# A nanobody against the cyclin-dependent kinases regulatory subunit

The surface this nanobody covers on the cyclin-dependent kinases regulatory subunit is a patch of β-sheet and its surrounding loops. The strands offer aromatic and aliphatic side chains, while the loops mix hydrophobic residues with histidines and acidic groups. All structures and outcomes here are computed from models of the interface, with nothing measured.

Target sequence: MAHKQIYYSDKYDDEEFEYRHVMLPKDIAKLVPKTHLLSESEWRNLGVQQSQGWVHYMIHEPEPHILLFRRPLPKKPEK

Starting nanobody: EVQLLESGGGEVQPGGSLRLSCAASGFTLRRYFMSWYRQAPGKQREWVSVILLGKPLLYAESVKGRFTISRDNAKNTLYLQMSSLRAEDTAVYYCAKRDTSSPYSSTYYWGQGTLVTVKP

Predicted complex (target, then binder):
């Protein structure tokens, strides 16, 4: 029930990474540590459900309920 | 050296529009979180909008649907298109570059600001 209140953005990318942000409800957002980026086990414990490889990479302080994720794009085939 | 120079401020009637510009030098603008903040007289500086990496755009609730952040990478310039302006939008508007030495840091490089006045 709680994880259904979590909003998952569409994915977006640049030349190197794909990105996504996740918006937490207020009561869950209060549990986010302010001292470090979240490990995979930490953001899964908050109820975030997404595939492996996503890295919490930056804190957007004005809106701490928003978790910013990225993961590397696959390298382009040589041919 | 990092430099940010805002322009485009001025006086406007309620419901009017302005476009703010921020010319950046000393760094490549597209590689950083770039933001607009504003400070009304007697108030603390408040966040308005940000372009994140990968180009998603976020806005403070008070300006959603009225303001649009964008950038021109060839001119190394950040923009804020403001429409449906209200008296409460009166403020000095600042362009800001996020310091990326730490993902936790709230340290920014600031421009000098450009004044927007919405007069009745």
């Amino acid at each position: 029930m709680a994880h259904k209140q979590i909003y998952y953005s569409d994915k977006y990318d640049d030349e190197e990474f794909e990105y996504r942000h996740v918006m937490l409800p207020k009561d869950i957002a209060k549990l986010v540590p302010k001292t470090h980026l979240l490990s995979e086990s930490e953001w899964r414990n908050l109820g975030v459900q997404q595939s492996q490889g996503w890295v919490h990479y930056m804190i957007h302080e004005p809106e701490p309920h928003i978790l910013l994720f990225r993961r590397p794009l696959p390298k382009k085939p040589e041919k | 050296e990092v430099q940010l120079l805002e322009s485009g401020g001025g006086e406007v009637q309620p419901g009017g529009s302005l476009r703010l510009s921020c010319a950046a030098s000393g760094f490549t603008l597209r590689r950083y979180f770039m933001s607009w903040y504003r400070q009304a007289p007697g108030k603390q500086r408040e966040w308005v909008s940000v372009i994140l990496l990968g180009k998603p755009l976020l806005y403070a609730e008070s300006v959603k649907g009225r303001f649009t952040i964008s950038r021109d990478n060839a001119k190394n310039t950040l923009y804020l298109q403001m429409s449906s302006l209200r008296a409460e939008d009166t403020a000095v508007y600042y362009c800001a570059k996020r310091d990326t030495s730490s993902p936790y840091s709230s340290t920014y490089y600031w421009g000098q600001g450009t004044l927007v006045t919405v007069k009745p």

Numbering is sequential along each chain and follows no antibody scheme. Each mutant is built on, and compared with, the working design, meaning the best nanobody so far.

## CDR3 and the target's loops

Could Y104N cost the binder some of its grip? Yes, the predicted grip loosens. In CDR3, Y104 lies against the target's T35, H36, L37 and I59, whereas the asparagine mutant cannot be placed reliably. A small polar amide may be a poor partner for this partly hydrophobic patch.

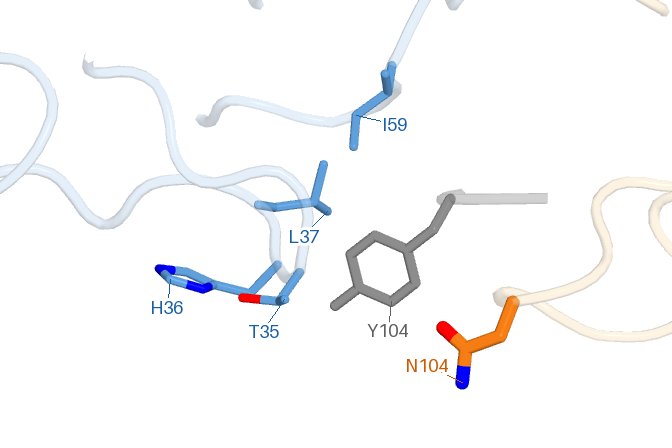
Y104N, laid onto the earlier design's pose, with the old side chain gray, the new one orange and target residues T35, H36, L37 and I59 blue. The close-ups each come from a single predicted structure, whose polar contacts are dashed; the text goes by what most predictions agree on, which may be fewer bonds.

Up, down or flat: how does R98F affect predicted binding? Down. R98, also in CDR3, rests on the target's M58 and hydrogen-bonds to the backbone of its I59. Phenylalanine's ring cannot donate that bond, which may be why the mutant has no dependable pose.

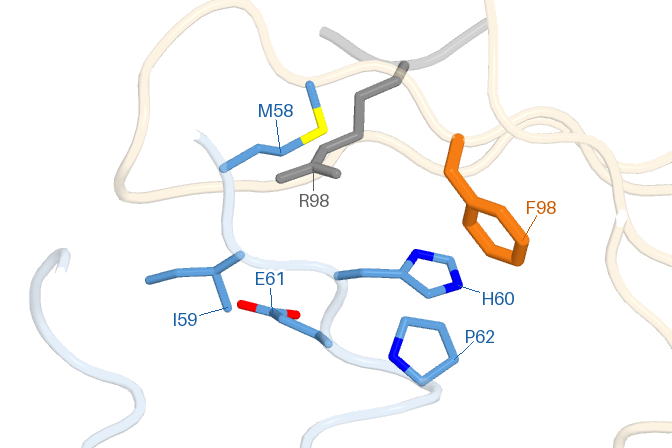
R98F beside target residues M58, I59, H60, E61 and P62.

## CDR2 and the edge of the sheet

True or false: K55G is expected to outperform the working design. True, and the swap is carried forward. Neither lysine nor glycine at this CDR2 position keeps steady contact with the target, and the binder's S106 loses touch with the target's E61, so the contacts do not explain the gain. Glycine may let the loop turn more easily.

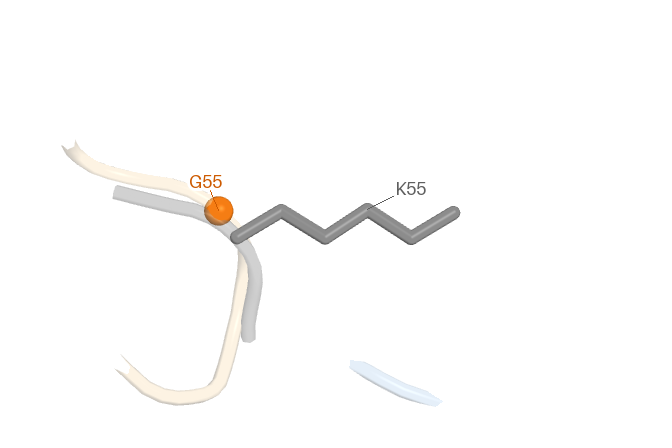
K55G, with no target residue close enough to draw.

Would L52T with L53Y make the binder better? Probably not; it looks far worse in the model. The binder's L52 meets the target's L68, and its L53 meets the target's Y19 and Y57. The mutant's placement is uncertain. Threonine may offer too little hydrophobic surface, or tyrosine too much bulk, but their effects cannot be separated.

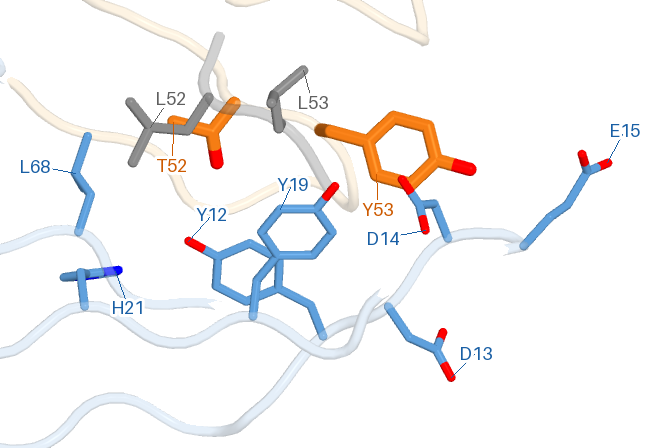
L52T and L53Y among target residues including Y12, Y19, H21 and L68.

Does L52H with L53F compromise recognition of the target? Yes, predicted recognition suffers badly. Rings replace the same leucines, and no trustworthy pose emerges. Phenylalanine keeps position 53 hydrophobic, so either shape matters there, histidine suits position 52 poorly, or both.

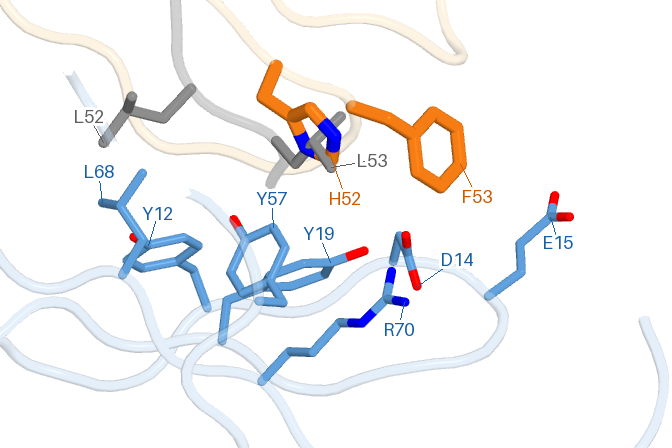
L52H and L53F among target residues including Y19, Y57, L68 and R70.

Could G54I weaken the binder's hold? Yes, the computed hold loosens sharply. G54 only grazes the target's Y12, D13 and Y19, yet isoleucine leaves the binding geometry unresolved. A branched side chain may not fit there, or the loop may need backbone angles that favor glycine.

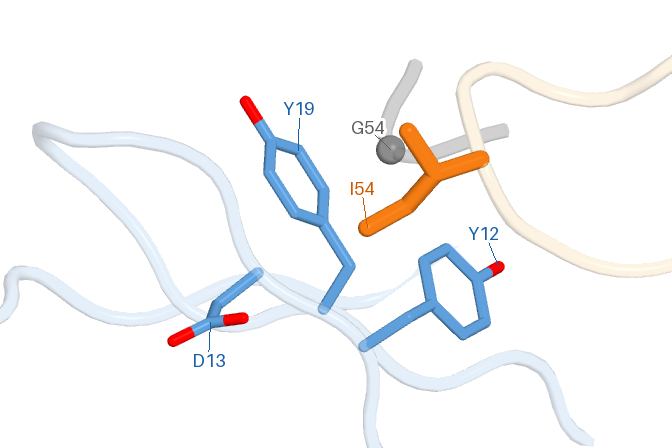
G54I near target residues Y12, D13 and Y19.

## CDR3 around the target's L37 and I59

Does predicted binding go up, go down or stay flat with R98D and P103V? Down, by a long way. In the working design, R98 engages the target's M58 and I59 while P103 brushes the target's L37; the mutant has no reliable pose. Aspartate would bring negative charge near the target's E61, and valine removes proline's backbone constraint. Either could contribute.

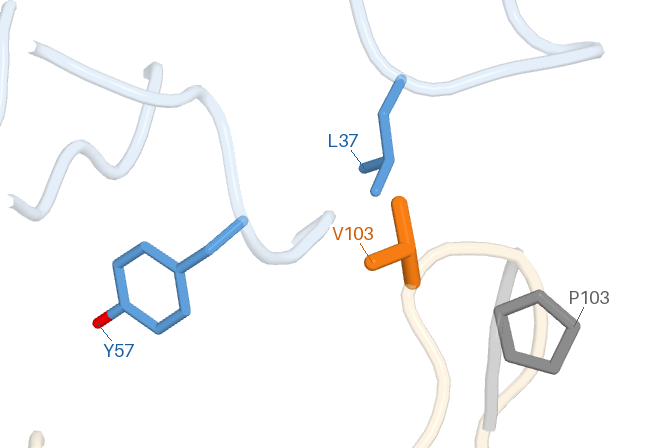
P103V, laid onto the earlier design's pose, near target residues L37 and Y57.

True or false: R98L would beat the working design in modelled binding. False, it falls far behind. Leucine could in principle cover the target's M58, but its side chain cannot hydrogen-bond to the target's I59, and the mutant's position is uncertain. As with phenylalanine, hydrophobicity alone seems insufficient.

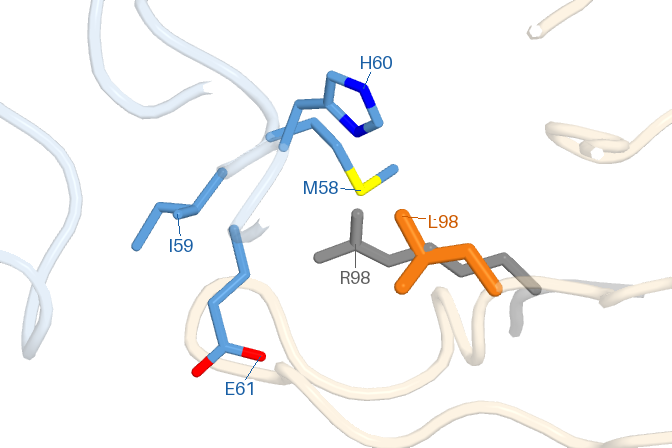
R98L beside target residues M58, I59, H60 and E61.

Would Y104T improve the binder? Probably, yes: predicted binding improves, and the swap joins K55G in the working design. Tyrosine at this stage touches the target's T35, H36 and L37. Threonine keeps these and adds the target's I59, while the binder's S106 returns to the target's E61. Since asparagine fares worse, small size cannot be the whole explanation; threonine's branched shape and methyl group may suit the patch.

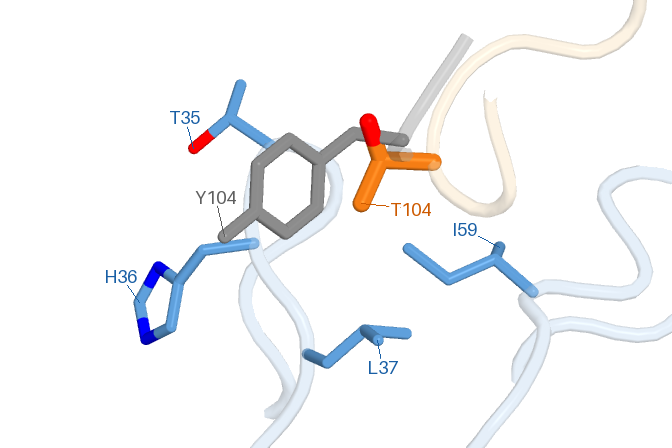
Y104T with target residues T35, H36, L37 and I59.

Does P103Q impair recognition? No, predicted recognition is about the same, and proline stays. Both residues lie against the target's L37 and M58 and form a backbone-to-backbone hydrogen bond with its I59. Glutamine adds a bond to the backbone of the target's Y57, a gain perhaps offset by greater flexibility or the cost of shedding water.

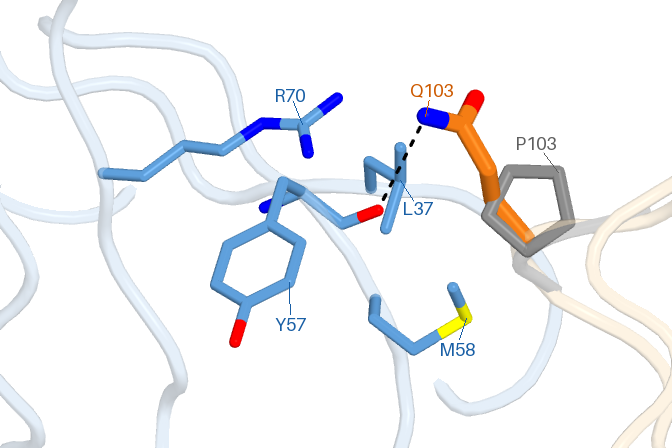
P103Q with target residues L37, Y57, M58 and R70.

## The sheet and the loop bearing the target's E61

Could P56G with R98K cost the binder some grip? No, the predicted grip tightens greatly, and both swaps are kept. Lysine preserves arginine's contacts with the target's M58 and I59 and adds a salt bridge to its E61. In CDR2, glycine only skims the target's Y12, where proline rests firmly.

Elsewhere, the binder's L58 gains the target's H21 and its Y108 gains the target's E61, while its T104 leaves the target's L37. The salt bridge is a plausible source of the improvement, but neither swap is tested alone.

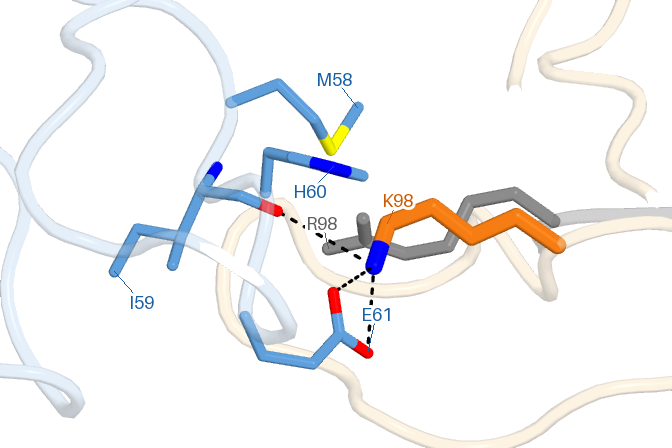
R98K beside target residues M58, I59, H60 and E61.

Up, down or flat: where does K98W send computed binding? Steeply down. Tryptophan lies along the target's I59, H60 and P62, giving up lysine's contact with the target's M58, its hydrogen bond and its salt bridge. The binder's S106 and Y108 also lose the target's E61. The new packing apparently cannot replace this polar network.

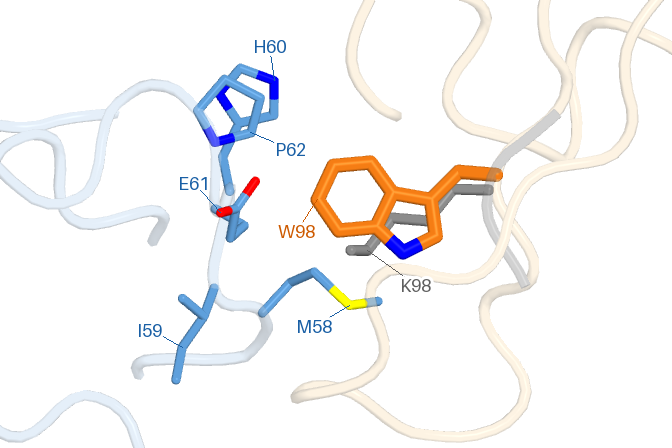
K98W beside target residues M58, I59, H60, E61 and P62.

True or false: L52W is predicted to bind better than the working design. False, it underperforms. Tryptophan keeps leucine's partner, the target's L68, and also reaches its H21, H60 and I66. The binder's S106 gains a backbone hydrogen bond to the target's E61, but its Y108 stops packing there and its L58 loses the target's H21. The large ring may crowd neighbors that already fit well.

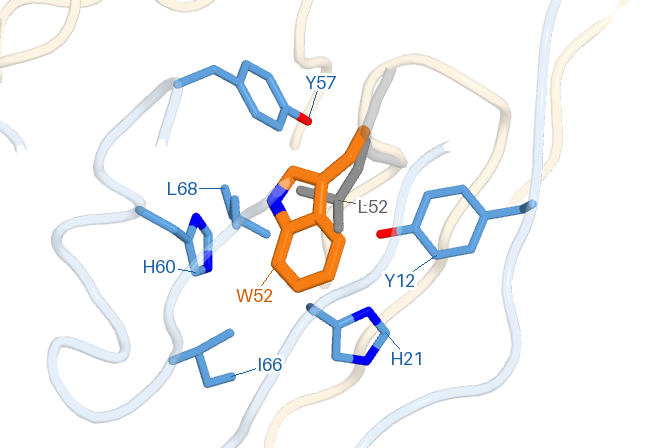
L52W among target residues including H21, H60, I66 and L68.

Would L58Q with K98V make a better binder? Probably not; the prediction is far worse. The binder's L58 covers the target's H21, H60 and I66, and its K98 holds the target's M58, I59 and E61. With both replaced, no pose is convincing. Glutamine makes a hydrophobic contact polar, and valine lacks lysine's reach and charge, so either may be responsible.

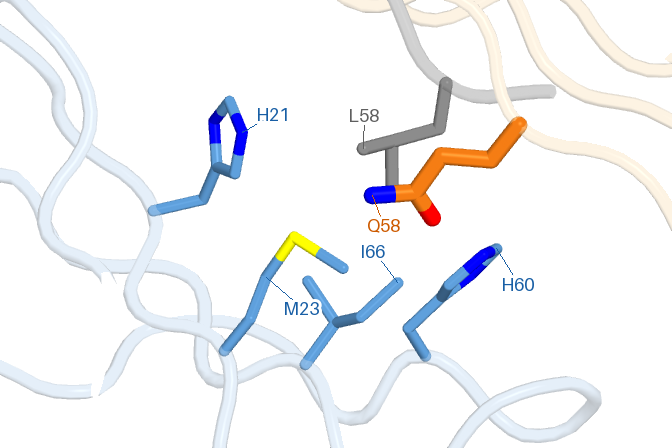
L58Q with target residues H21, M23, H60 and I66.

## CDR2 at the rim

Does L57R compromise recognition? No, modelled recognition is essentially unaffected, and leucine stays. L57 makes only glancing contact with the target's H21, and arginine finds no lasting partner. There seems to be little here to lose.

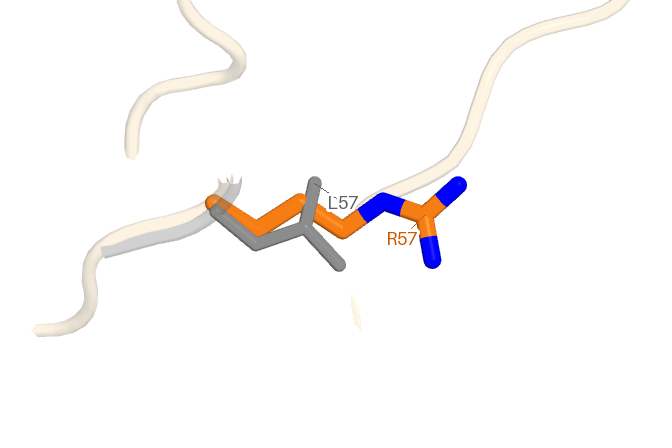
L57R, with no target residue near enough to show.

Could Y59H loosen the binder's grip? No, the expected grip stays much as before, and tyrosine is retained. Neither ring touches the target consistently, which probably explains the tolerance.

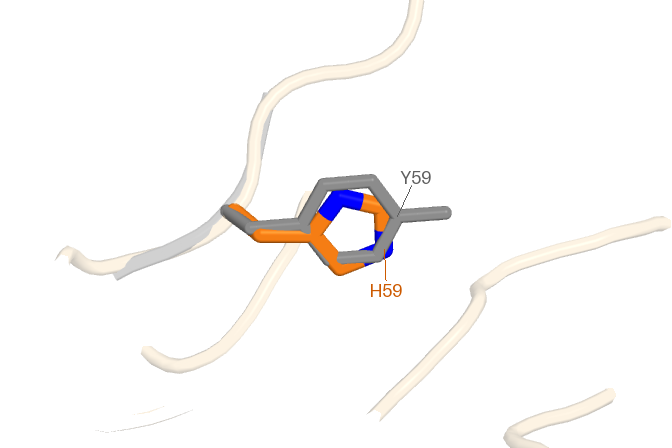
Y59H, with no target residue within drawing range.

Up, down or flat: what does G54F do to predicted binding? Down, and heavily. Glycine sits lightly against the target's Y12, D13, D14 and Y19, while the phenylalanine mutant cannot be positioned with confidence. Together with G54I, this suggests that light contact can mean little room for a side chain, or a backbone that depends on glycine.

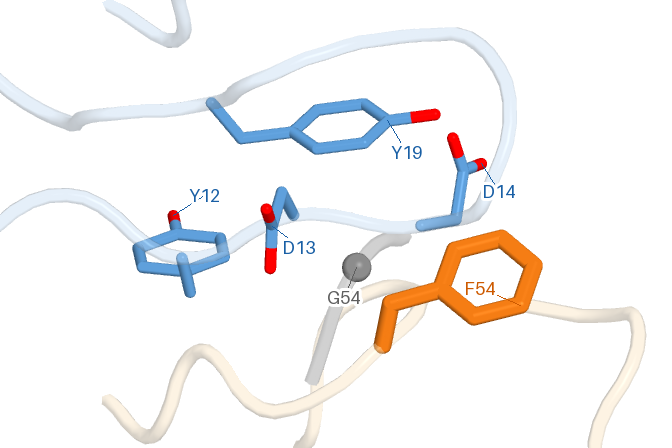
G54F near target residues Y12, D13, D14 and Y19.

## The whole interface

The best design overall carries K55G, P56G, R98K and Y104T. It is predicted to bind far better than the start, with a confidently modelled interface.

Final nanobody: EVQLLESGGGEVQPGGSLRLSCAASGFTLRRYFMSWYRQAPGKQREWVSVILLGGGLLYAESVKGRFTISRDNAKNTLYLQMSSLRAEDTAVYYCAKKDTSSPTSSTYYWGQGTLVTVKP

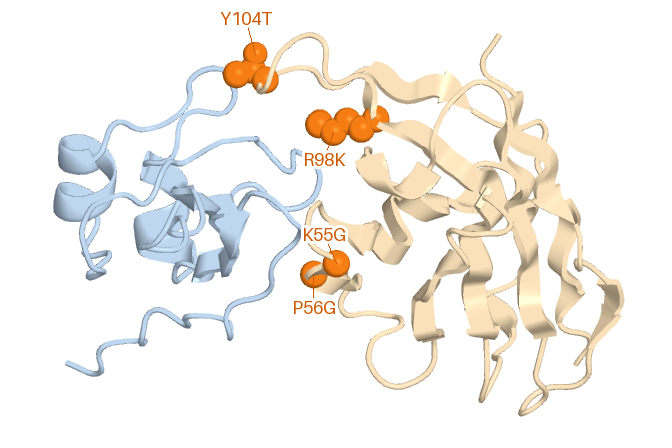
The final complex, with the target pale blue, the binder pale orange and side chains that differ from the start as orange spheres.

On the sheet and its borders, the predictions favor medium-sized hydrophobic side chains: binder L52 on target L68, binder L53 on target Y19, and binder L58 on target H21, H60 and I66. The binder's F33, W47, V50 and T100 add packing, and its R30 forms a salt bridge with the target's E15, though none of these is varied.

In CDR3, they favor a long, positively charged hydrogen-bond donor at position 98. Lysine there reaches the target's M58, I59 backbone and E61, with the binder's S106 and Y108 also meeting that glutamate. Threonine is preferred at 104, while proline or glutamine at 103 keeps the backbone bond to the target's I59.

In CDR2, glycine is favored at 54 and 55 and is compatible with the best result at 56, while 57 and 59 tolerate the swaps tried. The predictions argue against bulk at 54, tryptophan at 52, replacing the leucines at 52 and 53 together, asparagine at 104, and hydrophobic side chains at 98.